# Designing a minibinder for a Sulfobacillus excisionase-family protein

The target is a DNA binding domain protein of the excisionase family from Sulfobacillus, or possibly one domain of it.

Target sequence: MDSYPVLLTAQEAADILRVSRWRVYDLISQNVIPVIRFGRQVRIPRDKLWDLIQAPSPANPVRSRDGG

Starting binder: SALDALMEELYNAEGGGNAYGLALAIANPDIFSKALKKNGFNVSEEAVKEFAKEVAEEAKKIKEEPDEDAALMKLYLMVKRFLEENQ

The two are predicted to dock like this:
Amino acid sequence: MDSYPVLLTAQEAADILRVSRWRVYDLISQNVIPVIRFGRQVRIPRDKLWDLIQAPSPANPVRSRDGG
Amino acid sequence: SALDALMEELYNAEGGGNAYGLALAIANPDIFSKALKKNGFNVSEEAVKEFAKEVAEEAKKIKEEPDEDAALMKLYLMVKRFLEENQ
């Protein structure tokens, strides 16, 4: 946690989740992962991502690569 | 996923490793068709050529894009939609 900034790039989020960056983009598009935009910059709030990983819910599909 | 593998292959293509290079690879119908077939996608040559034109226009915008993630996400979603619509 201390090794990552409060706002993450998609690759940093992918490293934490152990999925591809493409999967991260897909999850963002489905509103599963929250994003903050600073003009043209896209960033993922680390604390919100952590909350999603911790949630025991059928709506938490983040942790694995699914088929295509 | 097959889509993820396709995107990774194109992203890592010669001269790649960034959003602009990825866009150019997709906008080249021969490169994109080969990657599609290798990754199990069956899409007509006509559809690929039309999509390549669309991505070529997006590449011009990406050249000016300051944020790599915004550009990569746009390209990913364009390819995903293309595949959903064209099989």
């Amino acid at each position: 946690m201390d090794s990552y900034p409060v706002l993450l790039t998609a690759q940093e989020a992918a490293d934490i989740l152990r999925v591809s960056r493409w999967r991260v983009y897909d999850l963002i598009s489905q509103n599963v992962i929250p994003v903050i935009r600073f003009g043209r910059q896209v960033r993922i709030p680390r604390d919100k991502l952590w909350d999603l990983i911790q949630a025991p819910s059928p709506a938490n599909p983040v942790r694995s690569r699914d088929g295509g | 996923s097959a889509l993820d593998a396709l995107m990774e292959e194109l992203y890592n293509a010669e001269g790649g490793g960034n959003a602009y290079g990825l866009a150019l690879a997709i906008a080249n119908p021969d490169i994109f068709s080969k990657a599609l077939k290798k990754n199990g996608f069956n899409v007509s040559e006509e559809a690929v050529k039309e999509f390549a034109k669309e991505v070529a226009e997006e590449a011009k915008k990406i050249k000016e894009e300051p944020d790599e993630d915004a550009a990569l996400m746009k390209l990913y979603l364009m390819v995903k939609r293309f595949l959903e619509e064209n099989q």

All structures and binding effects described here are computed predictions, not measurements.

## The binder loop beside target Arg40

What does Glu65Gln do to the starting binder, our first working design, where this loop glutamate rests against the target's Arg40? Computed binding goes down. Glutamine keeps the contact and adds a hydrogen bond to Arg40, while binder Asp69 stops packing against target Tyr25. The new bond may not repay the loss of a negative charge beside an arginine.

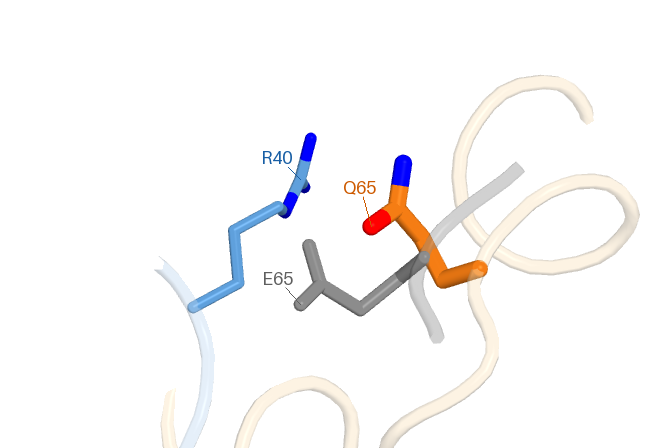
Glu65Gln is shown beside target Arg40, with the old side chain gray, the new one orange and the target residue blue. Each close-up shows one of several predicted models, with close polar atoms joined by dashes; the text counts only contacts that most of the models share.

Does Glu64Tyr matter, given that this helix 4 glutamate has no lasting contact with the target? It does, and computed binding goes down. The tyrosine finds no partner either, and binder Asp69 again loses its packing against target Tyr25. Any effect is probably indirect.

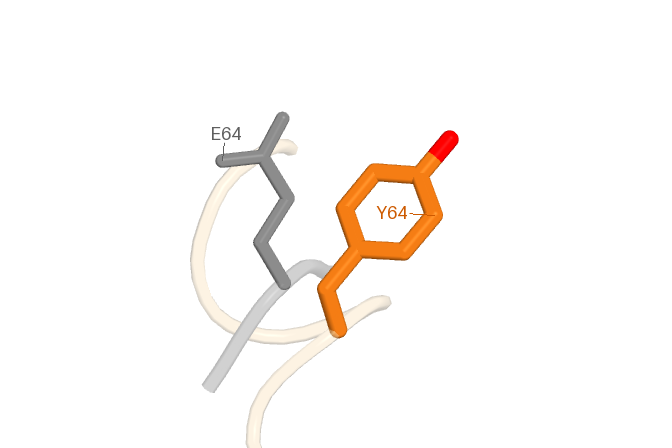
Glu64Tyr is shown with no target residue near enough to draw.

How does Asp67Thr/Asp69Val/Met73Ser fare? In the loop, Asp67 touches target Gln41, hydrogen-bonds to the backbone of Val42 and forms a salt bridge with Arg43. On helix 5, Asp69 touches and hydrogen-bonds to target Tyr25 and Ala10, the latter through its backbone, while Met73 lies against target Tyr25 and Ile28.

Computed binding goes down sharply, and the variant cannot be placed reliably on the target. Removing both carboxylates probably dismantles a polar network, though the three effects cannot be separated.

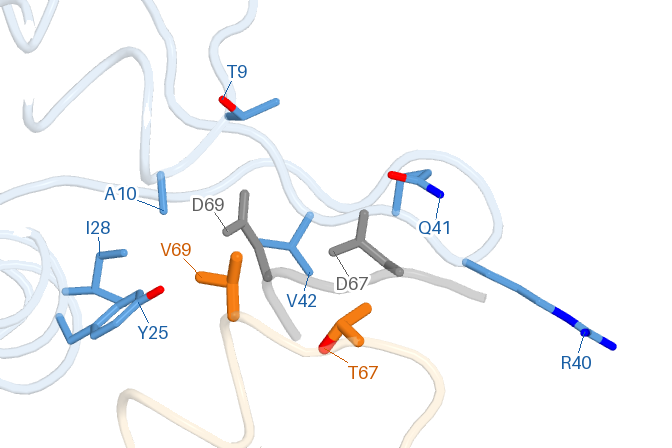
Asp69Val and Asp67Thr appear with target residues including Ala10, Tyr25, Gln41 and Val42.

What about Ser1Gln/Glu8Leu/Pro66Glu, where Ser1 grazes target Gly67 and Gly68, Glu8 on helix 1 hydrogen-bonds to target Trp22, and Pro66 in the loop leans on target Arg40? Computed binding stays about level, and the changes are not kept. Gln1 and Glu66 have no stable partners, and Leu8 only brushes Trp22. New salt bridges, from binder Glu65 to target Arg40 and binder Asp69 to target Arg21, may offset the losses.

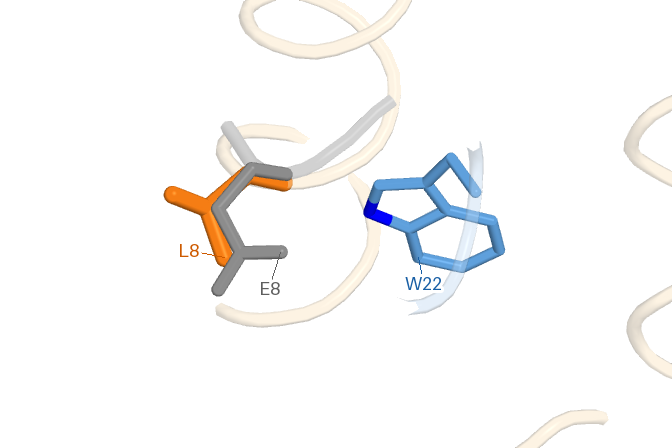
Glu8Leu is shown beside target Trp22.

## Helix 5 along target Trp22 and Tyr25

Which way does Ser1Gln/Glu64Gln/Met73Ile move the design? Ser1 skims the target's tail, Glu64 holds nothing steadily, and Met73 meets target Tyr25 and Ile28.

Computed binding goes down. Ile73 keeps both partners and reaches target Val42, Gln1 grazes target Arg23, and binder Glu65 gains a salt bridge to target Arg40. Binder Asp69, however, loses its packing against target Tyr25. Isoleucine branches close to the backbone and may suit this helix poorly, but it is not tested alone here.

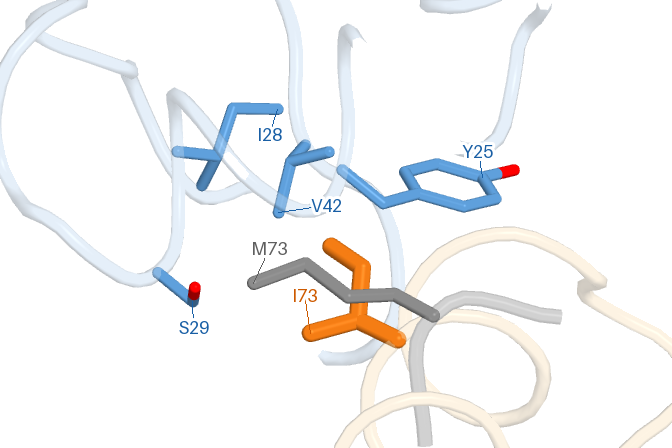
Met73Ile appears among target Tyr25, Ile28, Ser29 and Val42.

What follows from Asp67Tyr/Leu72Val/Tyr76Asp? Asp67 holds the target strand from Gln41 to Arg43. On helix 5, Leu72 sits against target Arg21, Trp22 and Tyr25, and Tyr76 against target Trp22, Tyr25 and Asp26.

Computed binding goes far down, leaving no trustworthy model of the complex. Plausible causes include a lost salt bridge, less nonpolar surface and a new negative charge beside target Asp26.

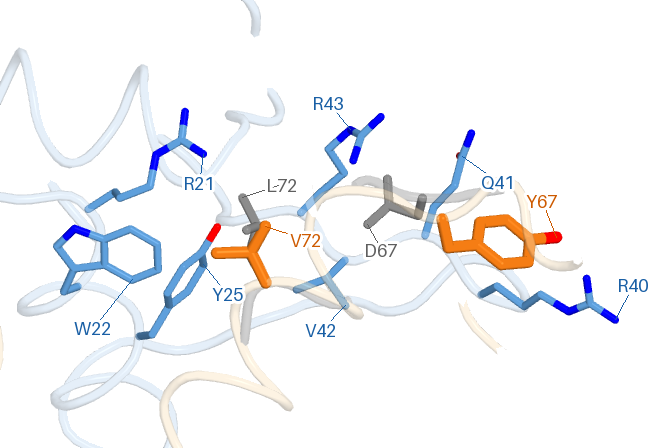
Asp67Tyr and Leu72Val are laid onto the earlier design's pose, near target Arg21, Trp22, Tyr25 and Arg40 through Arg43.

Is the interface sensitive to Leu77Ile, which swaps the helix 5 leucine touching target Ser29 for its isomer? Yes, computed binding goes down. Ile77 still touches Ser29, so the contacts do not explain the result.

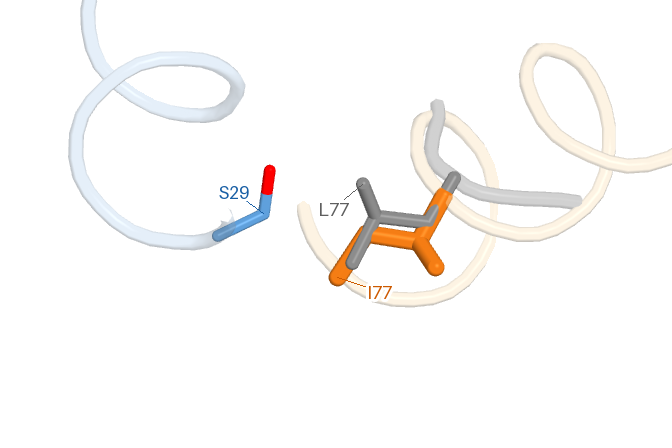
Leu77Ile is shown next to target Ser29.

What happens when Tyr76His replaces the ring lying against target Trp22, Tyr25 and Asp26? Computed binding goes down, although histidine keeps all three neighbors. The salt bridge with target Arg43 passes from binder Asp67 to Asp69, which loses its hydrogen bond to target Ala10, and binder Asp4 leaves target Trp22. A smaller, more polar ring may cover this aromatic patch less well.

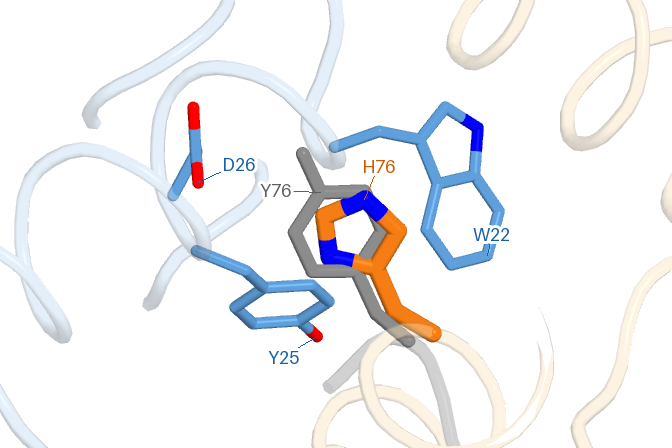
Tyr76His appears with target Trp22, Tyr25 and Asp26.

How does the interface take the larger side chains of Ser1Thr/Ala70Val/Leu72Trp? Ser1 brushes the target's tail, Ala70 on helix 5 just reaches target Arg40 and Val42, and Leu72 contacts target Arg21, Trp22 and Tyr25.

Computed binding goes down by a wide margin. Thr1 grazes target Arg23, Val70 meets target Arg40 and Gln41, and Trp72 keeps only the two aromatic partners. Binder Tyr11 loses its hydrogen bond to target Arg21, binder Asp4 leaves target Trp22, and target Arg43 again trades binder Asp67 for Asp69. Such scattered effects suggest that the added bulk shifts the binder.

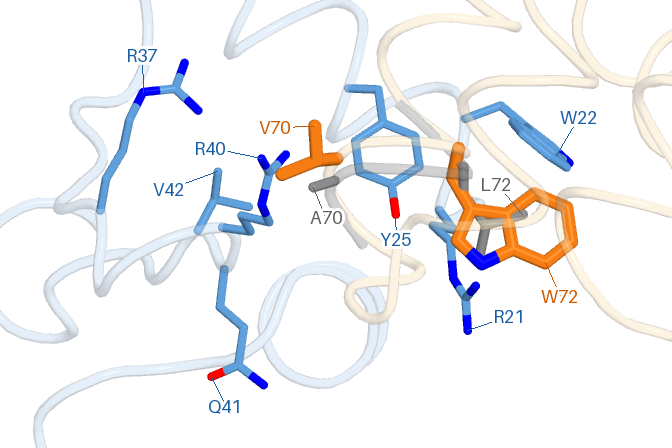
Leu72Trp and Ala70Val appear with target residues including Arg21, Trp22, Tyr25, Arg40 and Gln41.

## Where the loop meets helix 5

What if Glu65Asp shortens the side chain resting on target Arg40 while keeping its charge? Computed binding goes down. Asp65 forms a salt bridge with Arg40, but binder Asp69 no longer packs against target Ala10 or Tyr25. Together with the glutamine result, this suggests that both length and charge count at position 65.

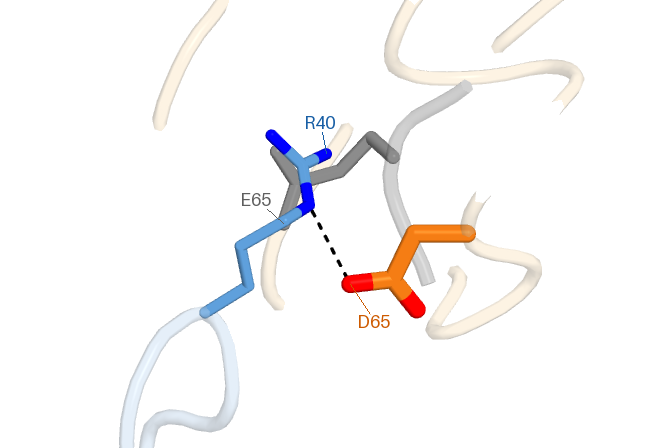
Glu65Asp is shown beside target Arg40.

Where does Ala2His/Met7Ile/Leu72Val lead? On helix 1, Ala2 has no regular partner and Met7 touches target Trp22, while Leu72 spans target Arg21, Trp22 and Tyr25.

With this variant, computed binding goes down. His2 stays free and Ile7 retains Trp22, but Val72 loses target Arg21 and binder Leu22 loses target Trp22. Looser packing there may outweigh the gains, which are a salt bridge from binder Glu65 to target Arg40, a backbone hydrogen bond from binder Asp69 to target Tyr25, and contact between binder Met73 and target Val42.

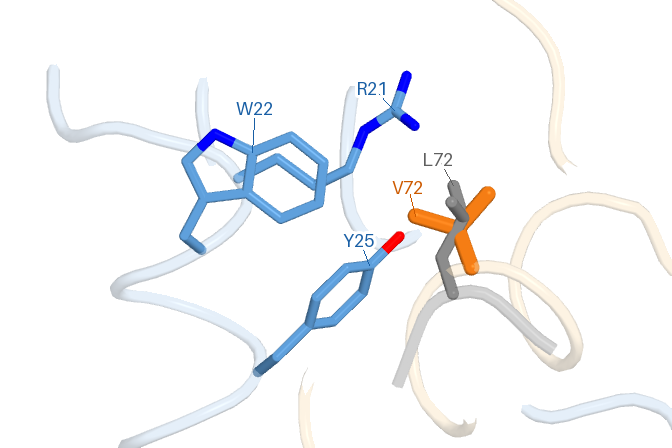
Leu72Val appears with target Arg21, Trp22 and Tyr25.

What does Met73Leu do on its own, where methionine lies against target Tyr25 and Ile28? Computed binding goes up, and this variant becomes the working design. Leucine keeps both partners, and binder Ala70 settles against target Val42, though binder Asp69 loses its packing against target Tyr25. That loss evidently does not decide an outcome by itself. Leucine favors helices and is less flexible than methionine, so it may fill this site at a lower cost.

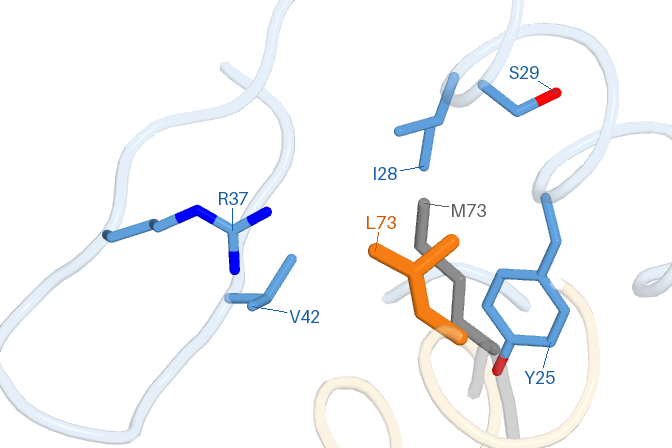
Met73Leu is shown among target Tyr25, Ile28, Ser29, Arg37 and Val42.

How does this working design respond to Glu65Asp/Asp69Lys/Tyr76Asn? Glu65 touches target Arg40, Asp69 hydrogen-bonds to target Ala10 and Tyr25, and Tyr76 covers target Trp22, Tyr25 and Asp26, now with a hydrogen bond to Asp26.

Computed binding goes down steeply, and no dependable binding position emerges. Reversing a charge near several target arginines and removing an aromatic ring could each contribute.

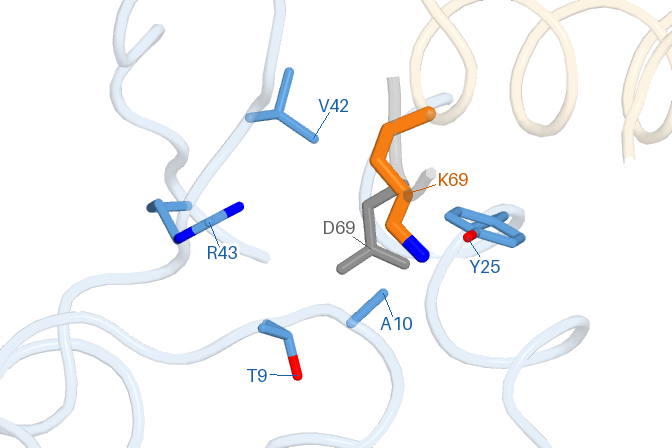
Asp69Lys appears with target Thr9, Ala10, Tyr25, Val42 and Arg43.

And Glu8Ala/Asp67Pro/Tyr76Val, which replaces the hydrogen-bond partner of target Trp22, the salt-bridge partner of target Arg43, and the ring over target Trp22, Tyr25 and Asp26? Here too computed binding goes far down, and the complex is too uncertain to read contacts from. Proline cannot supply aspartate's polar bonds and valine is much smaller than tyrosine, so two regions probably suffer together.

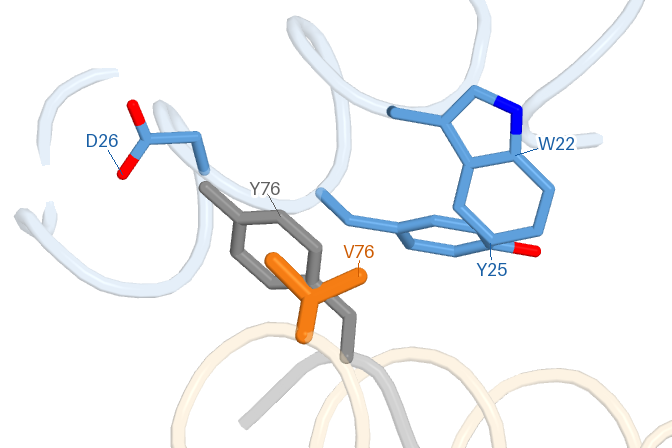
Tyr76Val is shown with target Trp22, Tyr25 and Asp26.

What comes of Ala70Val/Leu72Ala/Leu73Met? Ala70 touches target Val42, Leu72 touches target Arg21, Trp22 and Tyr25, and Leu73 touches target Tyr25 and Ile28.

Computed binding hardly moves, so the working design stands. Val70 and Met73 keep their positions' partners, while Ala72 retains only Tyr25. Binder Asp4 gains a hydrogen bond to target Ser20, binder Tyr11 and Asp69 gain packing against target Arg21 and Tyr25 respectively, and binder Glu65 leaves target Arg40. These adjustments may compensate for the smaller residue at 72.

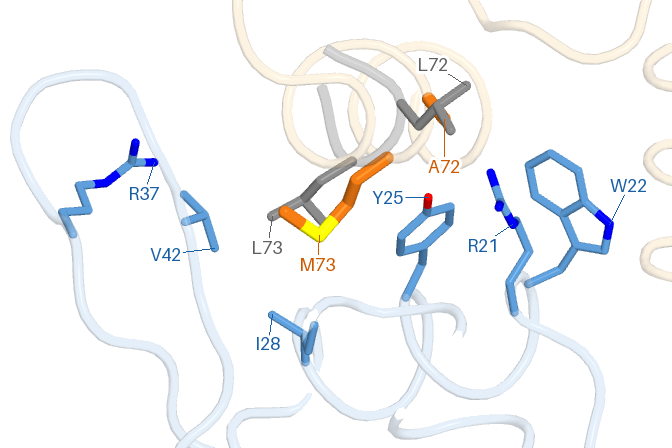
Leu73Met and Leu72Ala appear with target residues including Arg21, Trp22, Tyr25 and Ile28.

## Helix 1 and the wider binder surface

What is the effect of Met7Tyr/Glu65Asp/Asp67Gln, when Met7 rests on target Trp22, Glu65 on target Arg40, and Asp67 holds target Gln41, Val42 and Arg43? Computed binding goes down a long way. Tyr7 keeps Trp22 and Asp65 adds a salt bridge to Arg40, but Gln67 touches only Arg40, and binder Asp4 leaves target Trp22. Losing the hold on the strand is a likely cause, although Glu65Asp is also unfavorable alone in the starting binder.

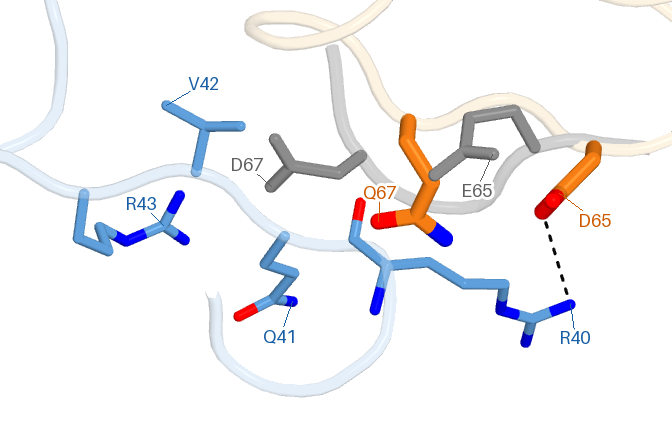
Asp67Gln and Glu65Asp are shown beside target Arg40, Gln41, Val42 and Arg43.

How does Asp4Glu/Tyr76Phe/Leu77Ile compare? Asp4 on helix 1 touches target Trp22, Tyr76 lies over target Trp22, Tyr25 and Asp26 and hydrogen-bonds to the last, and Leu77 meets target Ser29.

Computed binding goes up, and all three changes enter the working design. Glu4 hydrogen-bonds to target Ser20 and lies against target Trp22 and Arg23, despite approaching the like charge of Asp26. Phe76 keeps the ring's packing without the hydrogen bond, and Ile77 keeps Ser29. Since Leu77Ile alone is unfavorable in the starting binder, the gain may come from glutamate's reach or the less polar ring, but neither is isolated.

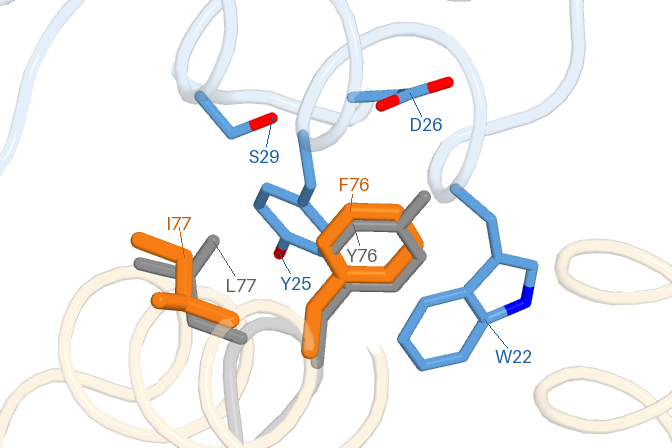
Tyr76Phe and Leu77Ile appear with target Trp22, Tyr25, Asp26 and Ser29.

Does Lys37Arg make a difference on helix 3, where the lysine has no persistent contact with the target? Computed binding is essentially unchanged, and the change is left out. Arginine keeps the charge and likewise finds no partner, which probably explains the indifference.

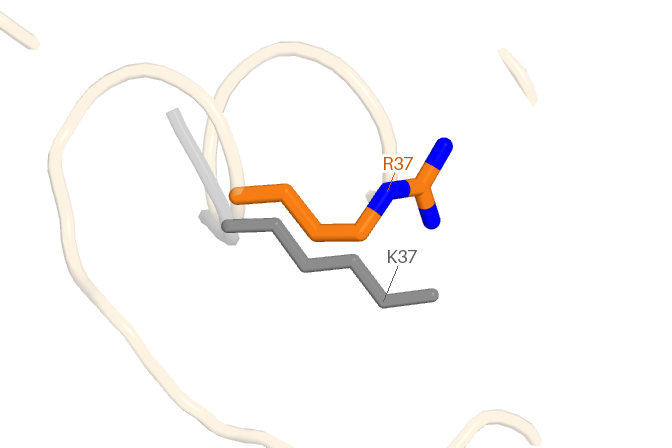
Lys37Arg is shown with no target residue close enough to include.

## The whole interface

The best design carries Asp4Glu/Met73Leu/Tyr76Phe/Leu77Ile. Its computed binding is far above that of the starting binder, and its interface is predicted with confidence.

Final sequence: SALEALMEELYNAEGGGNAYGLALAIANPDIFSKALKKNGFNVSEEAVKEFAKEVAEEAKKIKEEPDEDAALLKLFIMVKRFLEENQ

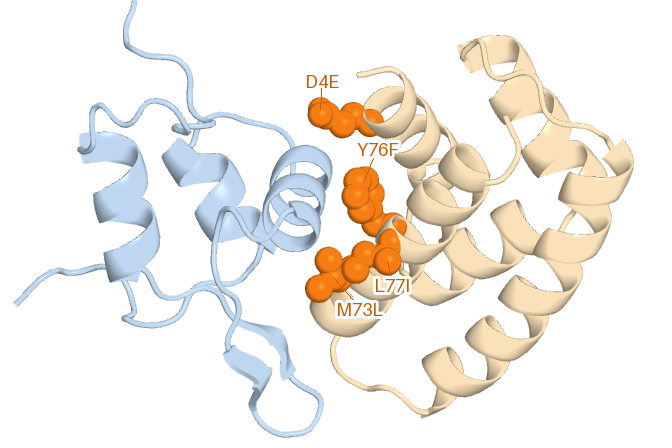
The whole final complex shows the target in pale blue, the binder in pale orange and the side chains that differ from the start as orange spheres.

The predictions favor a binder that covers target Trp22, Tyr25 and Ile28 with fitted nonpolar side chains. On helix 5, that means leucine at 73, the only gain traced to a single change, and a six-membered aromatic ring at 76, whose hydroxyl appears dispensable. Leucine suits 72, although alanine is tolerated in one combination. Binder Glu4, Met7, Glu8, Tyr11 and Leu22 surround target Trp22, and binder Lys80 pairs with target Asp26.

They also favor acidic residues around the binder's loop: glutamate at 65 beside target Arg40, aspartate at 67 for the target's Val42 backbone and Arg43, and aspartate at 69 for target Ala10 and Tyr25. Every variant replacing Asp67 or Asp69 loses heavily in computed binding, though always with other changes present. The predictions argue against removing those aspartates, putting small or more polar residues at 76, or enlarging 70 and 72 together. An added hydrogen bond or salt bridge does not by itself ensure that computed binding goes up.